A phenylalanine on a loop, the only one in the site, lies near a stretch of helical surface rich in leucine and valine and bordered by charged side chains. This site belongs to an HD-GYP domain-containing protein from Paenibacillus abyssi, and the binder is a nanobody. Every structure and binding outcome here comes from computation, not from measurement.

Target sequence: MCNLQDLFFDYVLAFAKIINVRDPYTWSHSKNVAAYSYMIGELLGLNEEEKFNLYLGALLHDIGKAGVPESILNKNGRLSADEWVVMKEHTTIGYSLLRDEVQFNERGITDVVLHHHERFDGKGYPHGLKGDQLLLAARIVAVADGFDAMTTNRSYRYARDKCEAARELLHNAGTQYDPVIAQVFADYILNSKPVIHAALSHSY

Starting nanobody: QVQLVESGGGLVQAGGSLRLSCAASGFTFSSYHMAWYRQAPGKEREWVAAIASSGDFTKYADSVKGRFTISRDNAKNTVYLQMNSLKPEDTAVYYCYVLIRRSYWGQGTQVTVSA

The predicted pose of the binder on its target:
Amino acid sequence: MCNLQDLFFDYVLAFAKIINVRDPYTWSHSKNVAAYSYMIGELLGLNEEEKFNLYLGALLHDIGKAGVPESILNKNGRLSADEWVVMKEHTTIGYSLLRDEVQFNERGITDVVLHHHERFDGKGYPHGLKGDQLLLAARIVAVADGFDAMTTNRSYRYARDKCEAARELLHNAGTQYDPVIAQVFADYILNSKPVIHAALSHSY
Amino acid sequence: QVQLVESGGGLVQAGGSLRLSCAASGFTFSSYHMAWYRQAPGKEREWVAAIASSGDFTKYADSVKGRFTISRDNAKNTVYLQMNSLKPEDTAVYYCYVLIRRSYWGQGTQVTVSA
């Protein structure tokens, strides 16, 4: 009937859509980050299984927001320092939600969920991991996440265009972002090769 | 097979200079961004510098900015690290790096800066 891979994907997709009930921006954001992460994986030459696992990790990266109080999650305006402490917990909450499932661990999905807010310079959260202590998938998702955040309207009321966001990735190469991955994605955006990856990213 | 071979390390006095080279083979060198990392005794490996495949864009860690220069020669499949005004804290094994589906590291070359 259905192969187990297709059933697993459908299960994960249904799980990820639960976020949409509480925060439609988070679901739209998660889809964009997954598509960008898949594209970066393609540019890096990842095989089909690696790209699939990367896509799933990116799709679920914010699943821990399900455990963030709605008053913080949906607040209009800036979060206080105490509220930021709670918001940052979405990484560890998300990890806790997924860590007992063997497939999520083996595919590296839990690592993405836990570490997608780590910075390449080690000034991120929750563990302050630096450089190559970060697994490849987490470094990719961090770039994709930052890019989508810059190109999507949120509490700042306006988004940057994609070329401006790509230049910002390069400006933060070696600090916030892996300098090689940031260059790969920024070069792609600035050189405009959308046809190949647009077709692949919409096939999910 | 991707191979990265570093050379040019050695012992140098503080304030001195060294030029590291990394000969690359087993991939289309001109298509990939390159980087240098280093690992000091008792410390975690850290990024030093990166260079775009074209050579048009470079980036440096704050600790080496203004003192180190990364460059590449795509005709010779070689990336370089010119290290000037060396300090004892620059003492480390220096690694050439490329990301092609996975991370590839060279064997490393020792740089030792004496006081």

Numbering runs sequentially along each chain and follows no antibody scheme. In the starting model, the binder's framework residues Tyr37 and Trp47 rest against that phenylalanine, target Phe120, while its CDR loops reach over the neighbouring surface. Each design is made from, and compared with, the best one so far, called the template. Substitutions are always in the binder.

Problem: In which direction does Thr58Ile, in CDR2, push binding?

Solution: Nowhere; predicted binding stays about level, and the template stands. Neither threonine nor isoleucine keeps a steady contact with the target, so the added hydrophobic surface has no evident partner. The neighbouring binder Lys59 loses its hydrogen bond to the backbone of target Ala173, at no clear cost.

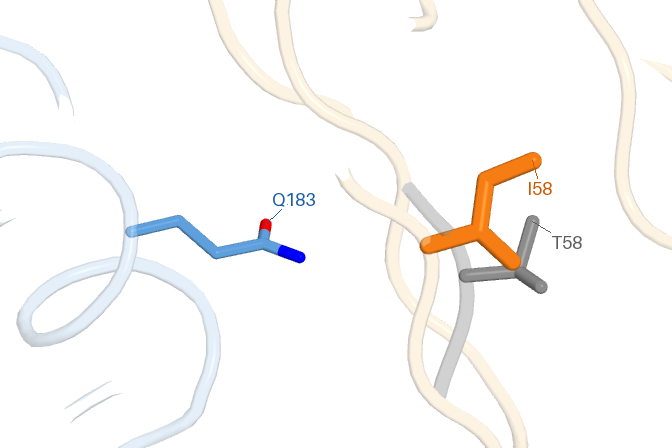
Thr58Ile near target Gln183, with the old side chain in gray, the new one in orange and target residues in blue. Each close-up shows one of several predicted models, with close polar atoms joined by dashes; the text counts only contacts that most of the models share.

Problem: Is Ser31Lys, in CDR1, a help, a hindrance or neither?

Solution: A help, by prediction, and this design becomes the template. The contacts do not explain why: neither serine nor lysine engages the target steadily, and binder His33 even loses its packing against target Val180.

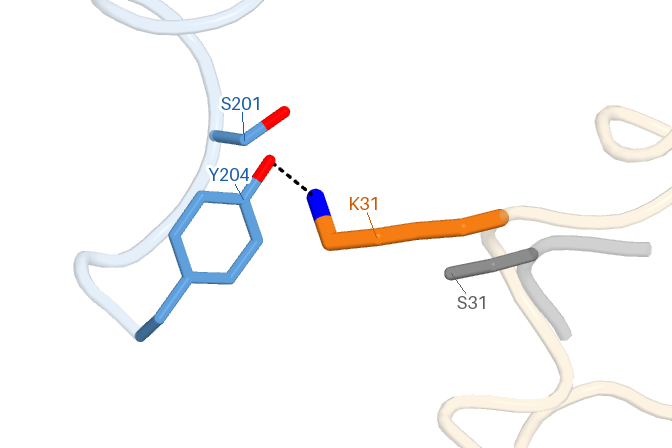
Ser31Lys with target Ser201 and Tyr204.

Problem: Would Phe57Ile, in CDR2, be worth keeping?

Solution: No, predicted binding declines, so Phe57 stays. The phenyl ring lies against target Leu170 and Gln183, whereas isoleucine offers only a backbone hydrogen bond to Gln183. Binder Lys59 also trades its hydrogen bonds to the backbone of target His171 and Ala173 for one to Leu170. A broad, flat ring probably covers this surface better than a short, branched chain.

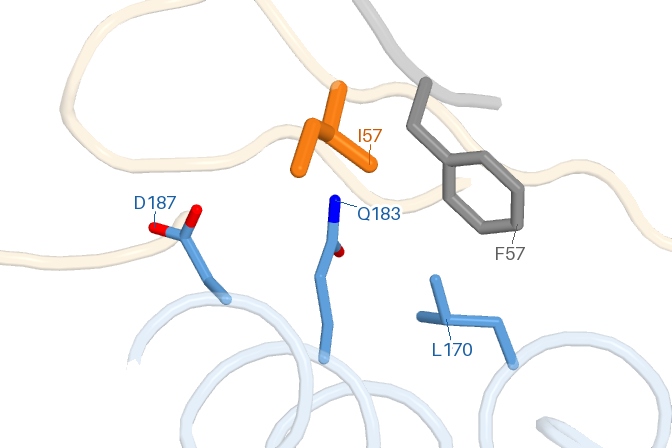
Phe57Ile with target Leu170, Gln183 and Asp187.

Problem: Does binding survive His33Asn/Arg101Thr, in CDR1 and CDR3, intact?

Solution: No, it weakens sharply in the model, which finds no reliable placement for the nanobody. In the template, His33 sits against target Gln183 and Val184. Arg101 makes a backbone-to-backbone hydrogen bond with target Leu44, lies along Gly45 and Leu46, and forms a salt bridge with Glu50. Threonine has neither the reach nor the charge for that bridge, but either substitution could be responsible, and both are dropped.

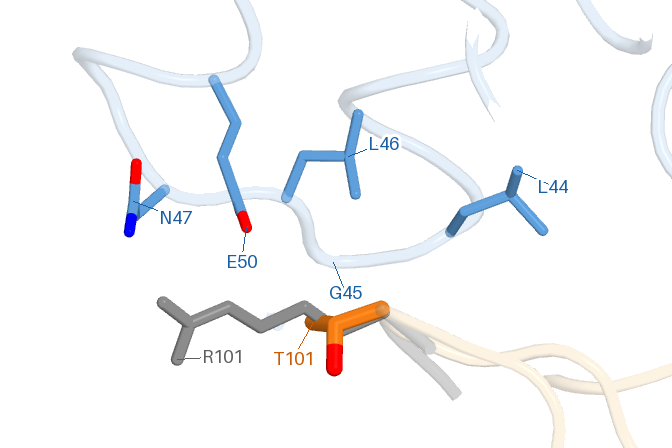
Arg101Thr with target Leu44, Gly45, Leu46 and Glu50.

Problem: Which way does Phe57His/Tyr97Asn, in CDR2 and CDR3, move binding?

Solution: Steeply downward, by prediction, with no dependable pose, so the template holds. Phe57 covers target Leu170 and Gln183, and Tyr97 covers target Val180. Both replacements are smaller and more polar, which plausibly suits these largely nonpolar partners poorly, though their effects cannot be separated.

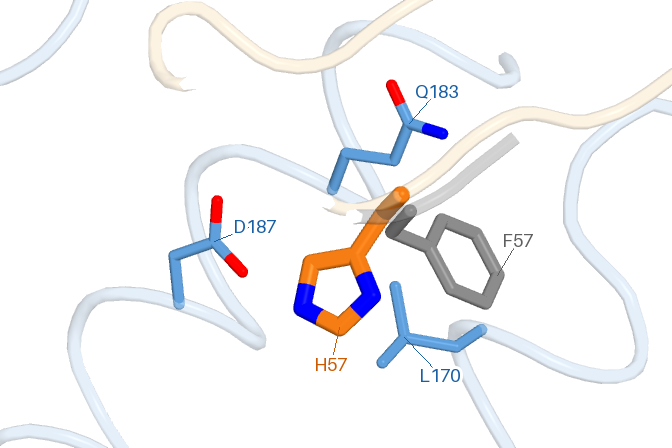
Phe57His with target Leu170, Gln183 and Asp187.

Problem: What is your verdict on Arg101Tyr, in CDR3?

Solution: A severe hindrance in the model, which cannot settle on a bound arrangement, so Arg101 is retained. Tyrosine is large and can donate a hydrogen bond, but it has no positive charge for target Glu50. Its rigid ring may also be unable to follow the target's Gly45 and Leu46 as the flexible arginine does.

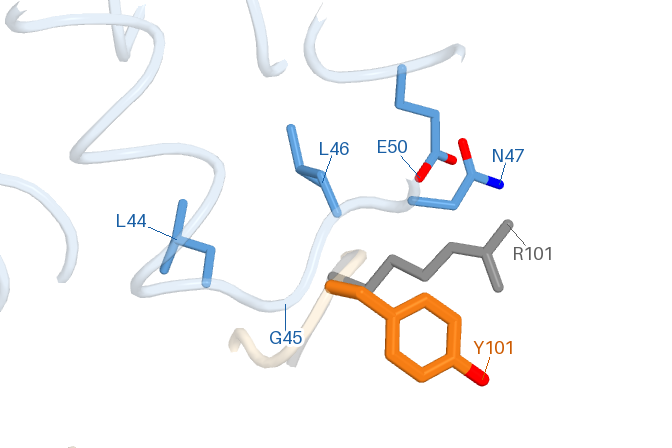
Arg101Tyr with target Leu44, Gly45, Leu46 and Glu50.

Problem: If Tyr32Arg/Ala52Asn were adopted in CDR1 and CDR2, would the pair earn its place?

Solution: Yes, predicted binding improves, and both enter the template. Tyr32 has no steady partner, while Arg32 grazes target Leu43. Ala52 only brushes target Gln183, while Asn52 hydrogen-bonds to it through the backbone. Binder Glu44, in the framework, also gains a hydrogen bond to target Gln133. The added polar contacts may account for the gain, but this design cannot credit either substitution alone.

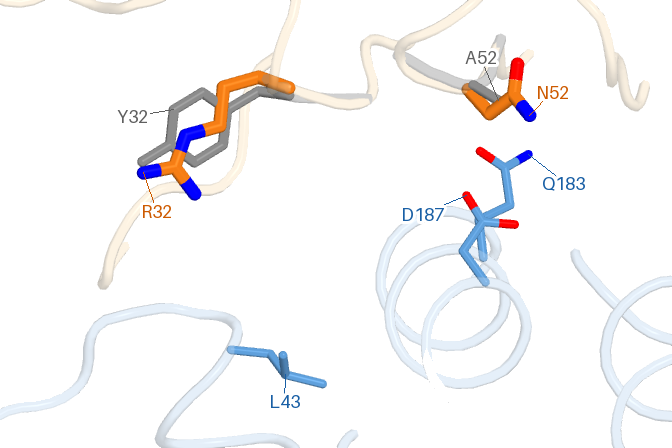
Tyr32Arg/Ala52Asn with target Leu43, Gln183 and Asp187.

Problem: Does binding come through Ala50Gly/Leu99Gln, in CDR2 and CDR3, unharmed?

Solution: No, predicted binding falls heavily, no convincing complex emerges, and the pair is discarded. Ala50 rests on target Pro179, and Leu99 nestles among target Leu44, Leu136, Val180 and Ile181. Glycine removes the methyl group from the first contact, and glutamine brings a polar amide to the oily second. Either could be costly.

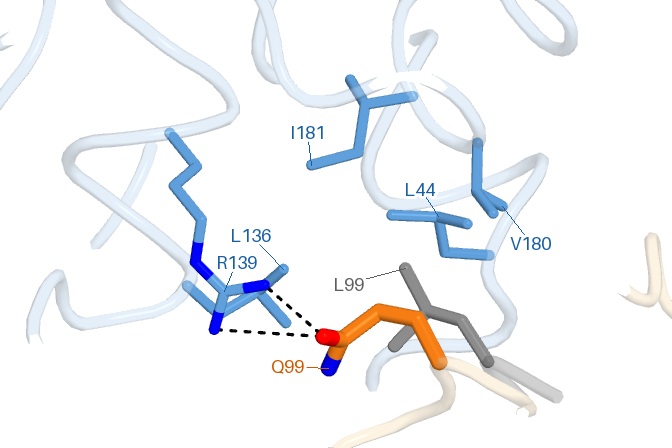
Leu99Gln with target Leu44, Leu136, Val180 and Ile181.

Problem: In which direction does Ala50Trp push binding?

Solution: Far downward in the model, leaving no trustworthy pose, so Ala50 stays. Alanine's methyl group already reaches target Pro179. That suggests a tight space, in which a bulky indole would force the two proteins apart.

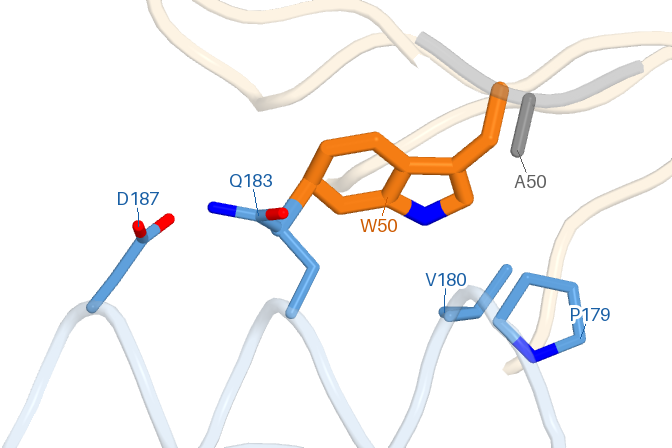
Ala50Trp with target Pro179, Val180 and Gln183.

Problem: Does Ser103Asp, in CDR3, help, hinder or do neither?

Solution: It helps, according to the prediction, and joins the template. Serine makes only glancing contact with target Arg139, whereas aspartate forms a salt bridge with it. With no other contact changing, the pairing of opposite charges is the likely source of the gain.

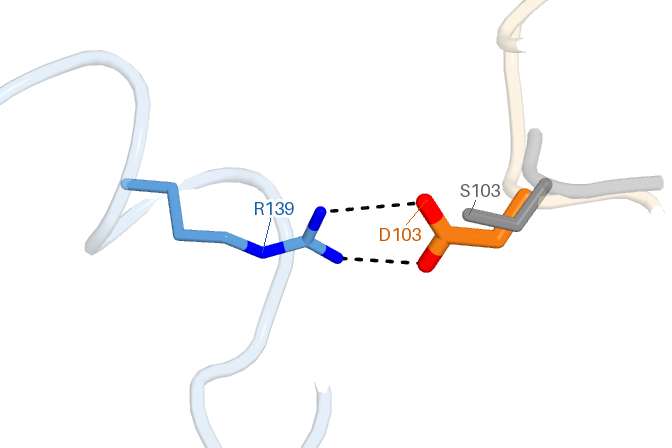
Ser103Asp with target Arg139.

Problem: Is Arg32Ser, in CDR1, worth adopting?

Solution: Not especially; predicted binding barely changes, and Arg32 remains. Arginine skims target Leu43 and Leu44, while serine has no lasting contact, and binder Lys59 stops packing against target Ala173. Arginine itself thus seems dispensable, so the earlier paired gain may owe more to Asn52, or to the removal of Tyr32.

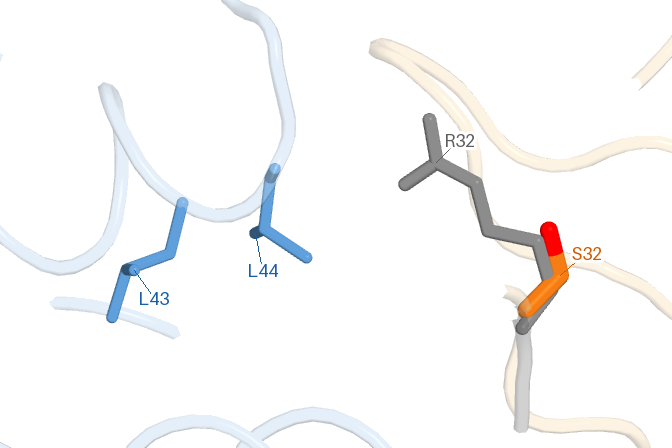
Arg32Ser with target Leu43 and Leu44.

Problem: Does binding withstand Arg101Leu?

Solution: No, it is predicted to weaken greatly, and the template is unchanged. Leucine lies against target Gly45 and Leu46, but the salt bridge to Glu50 and the backbone hydrogen bond with target Leu44 both vanish. A new hydrogen bond from binder Lys59 to the backbone of target Leu170 does not compensate. Together with the tyrosine result, this suggests that packing cannot replace arginine's charge and reach.

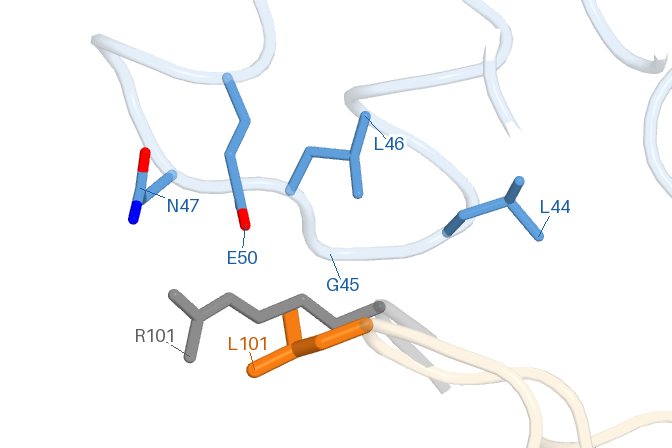
Arg101Leu with target Leu44, Gly45, Leu46 and Glu50.

Problem: Where does Leu99Trp, in CDR3, take binding?

Solution: A long way down, by prediction, with no credible docking, so Leu99 is kept. Tryptophan is hydrophobic, but the hollow formed by target Leu44, Leu136, Val180 and Ile181 is probably too small for its fused rings.

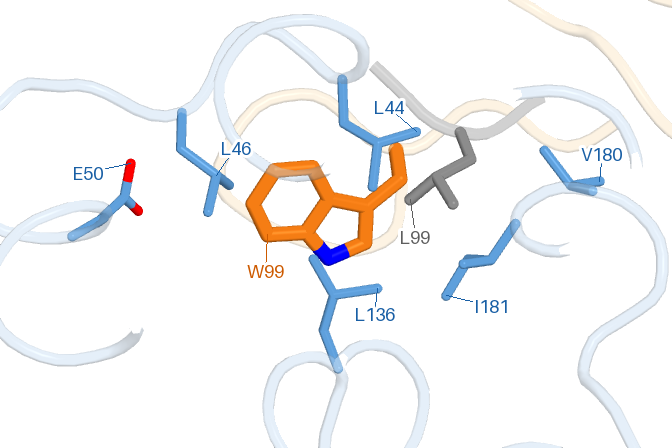
Leu99Trp with target Leu44, Leu136, Val180 and Ile181.

Problem: How would you judge Ala50Asp: help, hindrance or neither?

Solution: A major hindrance in the model, and it is set aside. Aspartate hydrogen-bonds to target Gln183 but gives up alanine's packing on Pro179. Elsewhere, binder Glu44 loses its hydrogen bond to target Gln133, binder Glu46 its salt bridge to target Lys130, and binder Lys59 its packing on target Ala173. As with tryptophan, the spot seems too cramped, and burying a charge may add to the cost.

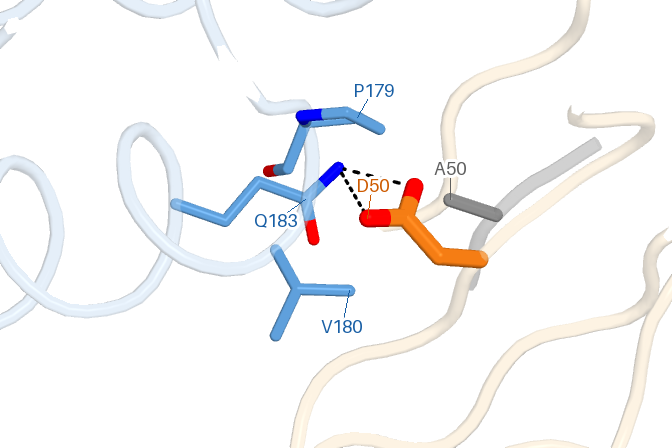
Ala50Asp with target Pro179, Val180 and Gln183.

Problem: Would Arg32Leu/Leu99Phe be worth carrying forward?

Solution: No, predicted binding declines steeply, and the nanobody's placement becomes uncertain. Arg32 touches target Leu43 and Leu44 only lightly, whereas Leu99 fills the hydrophobic hollow. Since position 32 tolerates serine and position 99 fares badly with tryptophan, the phenyl ring is the likelier cause, although it is not tested alone.

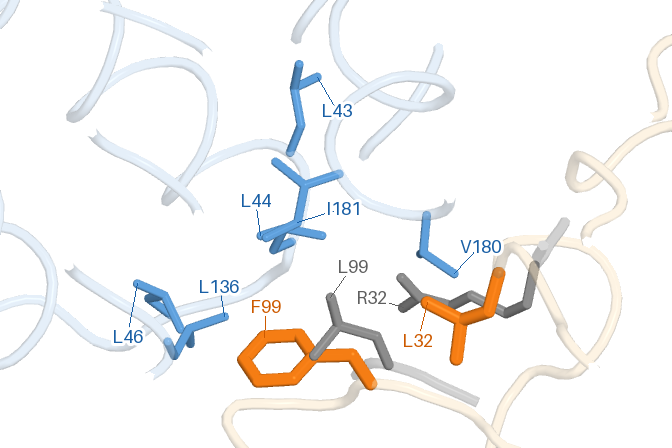
Arg32Leu/Leu99Phe with target Leu43, Leu44, Leu136, Val180 and Ile181.

Problem: Does binding survive Leu99Ile intact?

Solution: Yes, essentially intact in the model, though without a clear gain the template keeps leucine. Isoleucine meets the same target residues, Leu44, Leu136, Val180 and Ile181. Binder Tyr97 gains a hydrogen bond to target Arg139, while binder Glu46 loses its bridge to target Lys130 and Arg101 its packing on target Gly45. The hollow appears to accept an aliphatic side chain of this size with either branching.

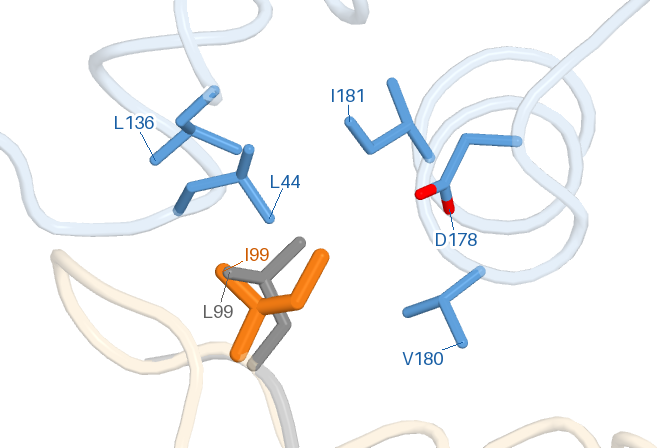
Leu99Ile with target Leu44, Leu136, Val180 and Ile181.

Problem: In which direction does Lys59Phe/Arg102Ser, in CDR2 and CDR3, push binding?

Solution: Sharply downward, by prediction, so neither is kept. Lys59 hydrogen-bonds to the backbone of target His171 and Ala173, which a phenyl ring cannot do; Phe59 settles against target Leu170 and Gln183 instead. Arg102 grazes target Leu136, and serine has no steady partner. The binder's framework links to target Gln133 and Lys130 also disappear. Losing the lysine's hydrogen bonds is a plausible cause, but the blame cannot be divided.

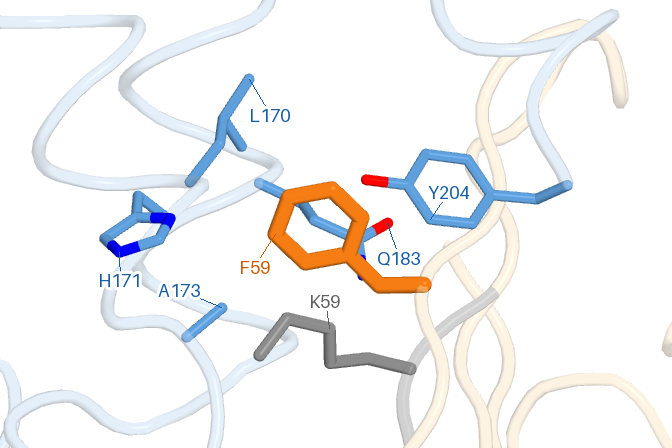
Lys59Phe with target Leu170, His171, Ala173 and Gln183.

Problem: What is your verdict on Ile100Pro, in CDR3?

Solution: A large hindrance in the model, with no well-defined pose, so Ile100 stays. Its faint contact with target Leu44 hardly explains this. Proline restricts the backbone and lacks an amide hydrogen, so it may distort the loop that positions its neighbours, Leu99 and Arg101.

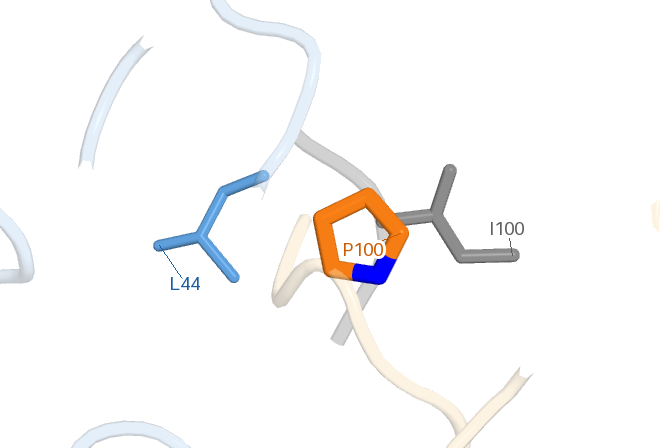
Ile100Pro laid onto the template's pose, with target Leu44.

The best design overall is Ser31Lys/Tyr32Arg/Ala52Asn/Ser103Asp. Its predicted binding is far better than that of the starting nanobody, and its interface is modelled with confidence.

Final nanobody: QVQLVESGGGLVQAGGSLRLSCAASGFTFSKRHMAWYRQAPGKEREWVAAINSSGDFTKYADSVKGRFTISRDNAKNTVYLQMNSLKPEDTAVYYCYVLIRRDYWGQGTQVTVSA

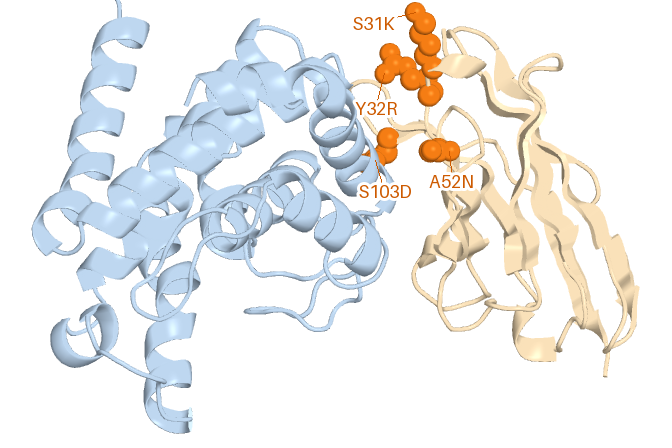
The whole final complex, with the target in pale blue, the binder in pale orange and the side chains that differ from the start as orange spheres.

For this target, the predictions favor a CDR3 that combines a snug hydrophobic fit with matched charges. Binder position 99 suits leucine or isoleucine, seated among target Leu44, Leu136, Val180 and Ile181. Position 101 suits arginine, for target Glu50, and position 103 aspartate, for target Arg139. In CDR2 they favor a small alanine at 50 against target Pro179 and phenylalanine at 57 over target Leu170 and Gln183.

Support is weaker for binder His33, Asn52, Lys59 and Tyr97, each changed only in a pair, and the predicted benefit of Lys31 remains unexplained. Positions 32 and 58 appear tolerant. The framework completes the modelled interface, though it is never varied: Tyr37 and Trp47 rest on target Phe120, Arg45 and Trp105 meet target Asp132, and Glu44 and Glu46 reach target Gln133 and Lys130.

The predictions argue against bulk or charge at binder position 50, isoleucine at 57, large rings at 99, proline at 100 and uncharged replacements at 101.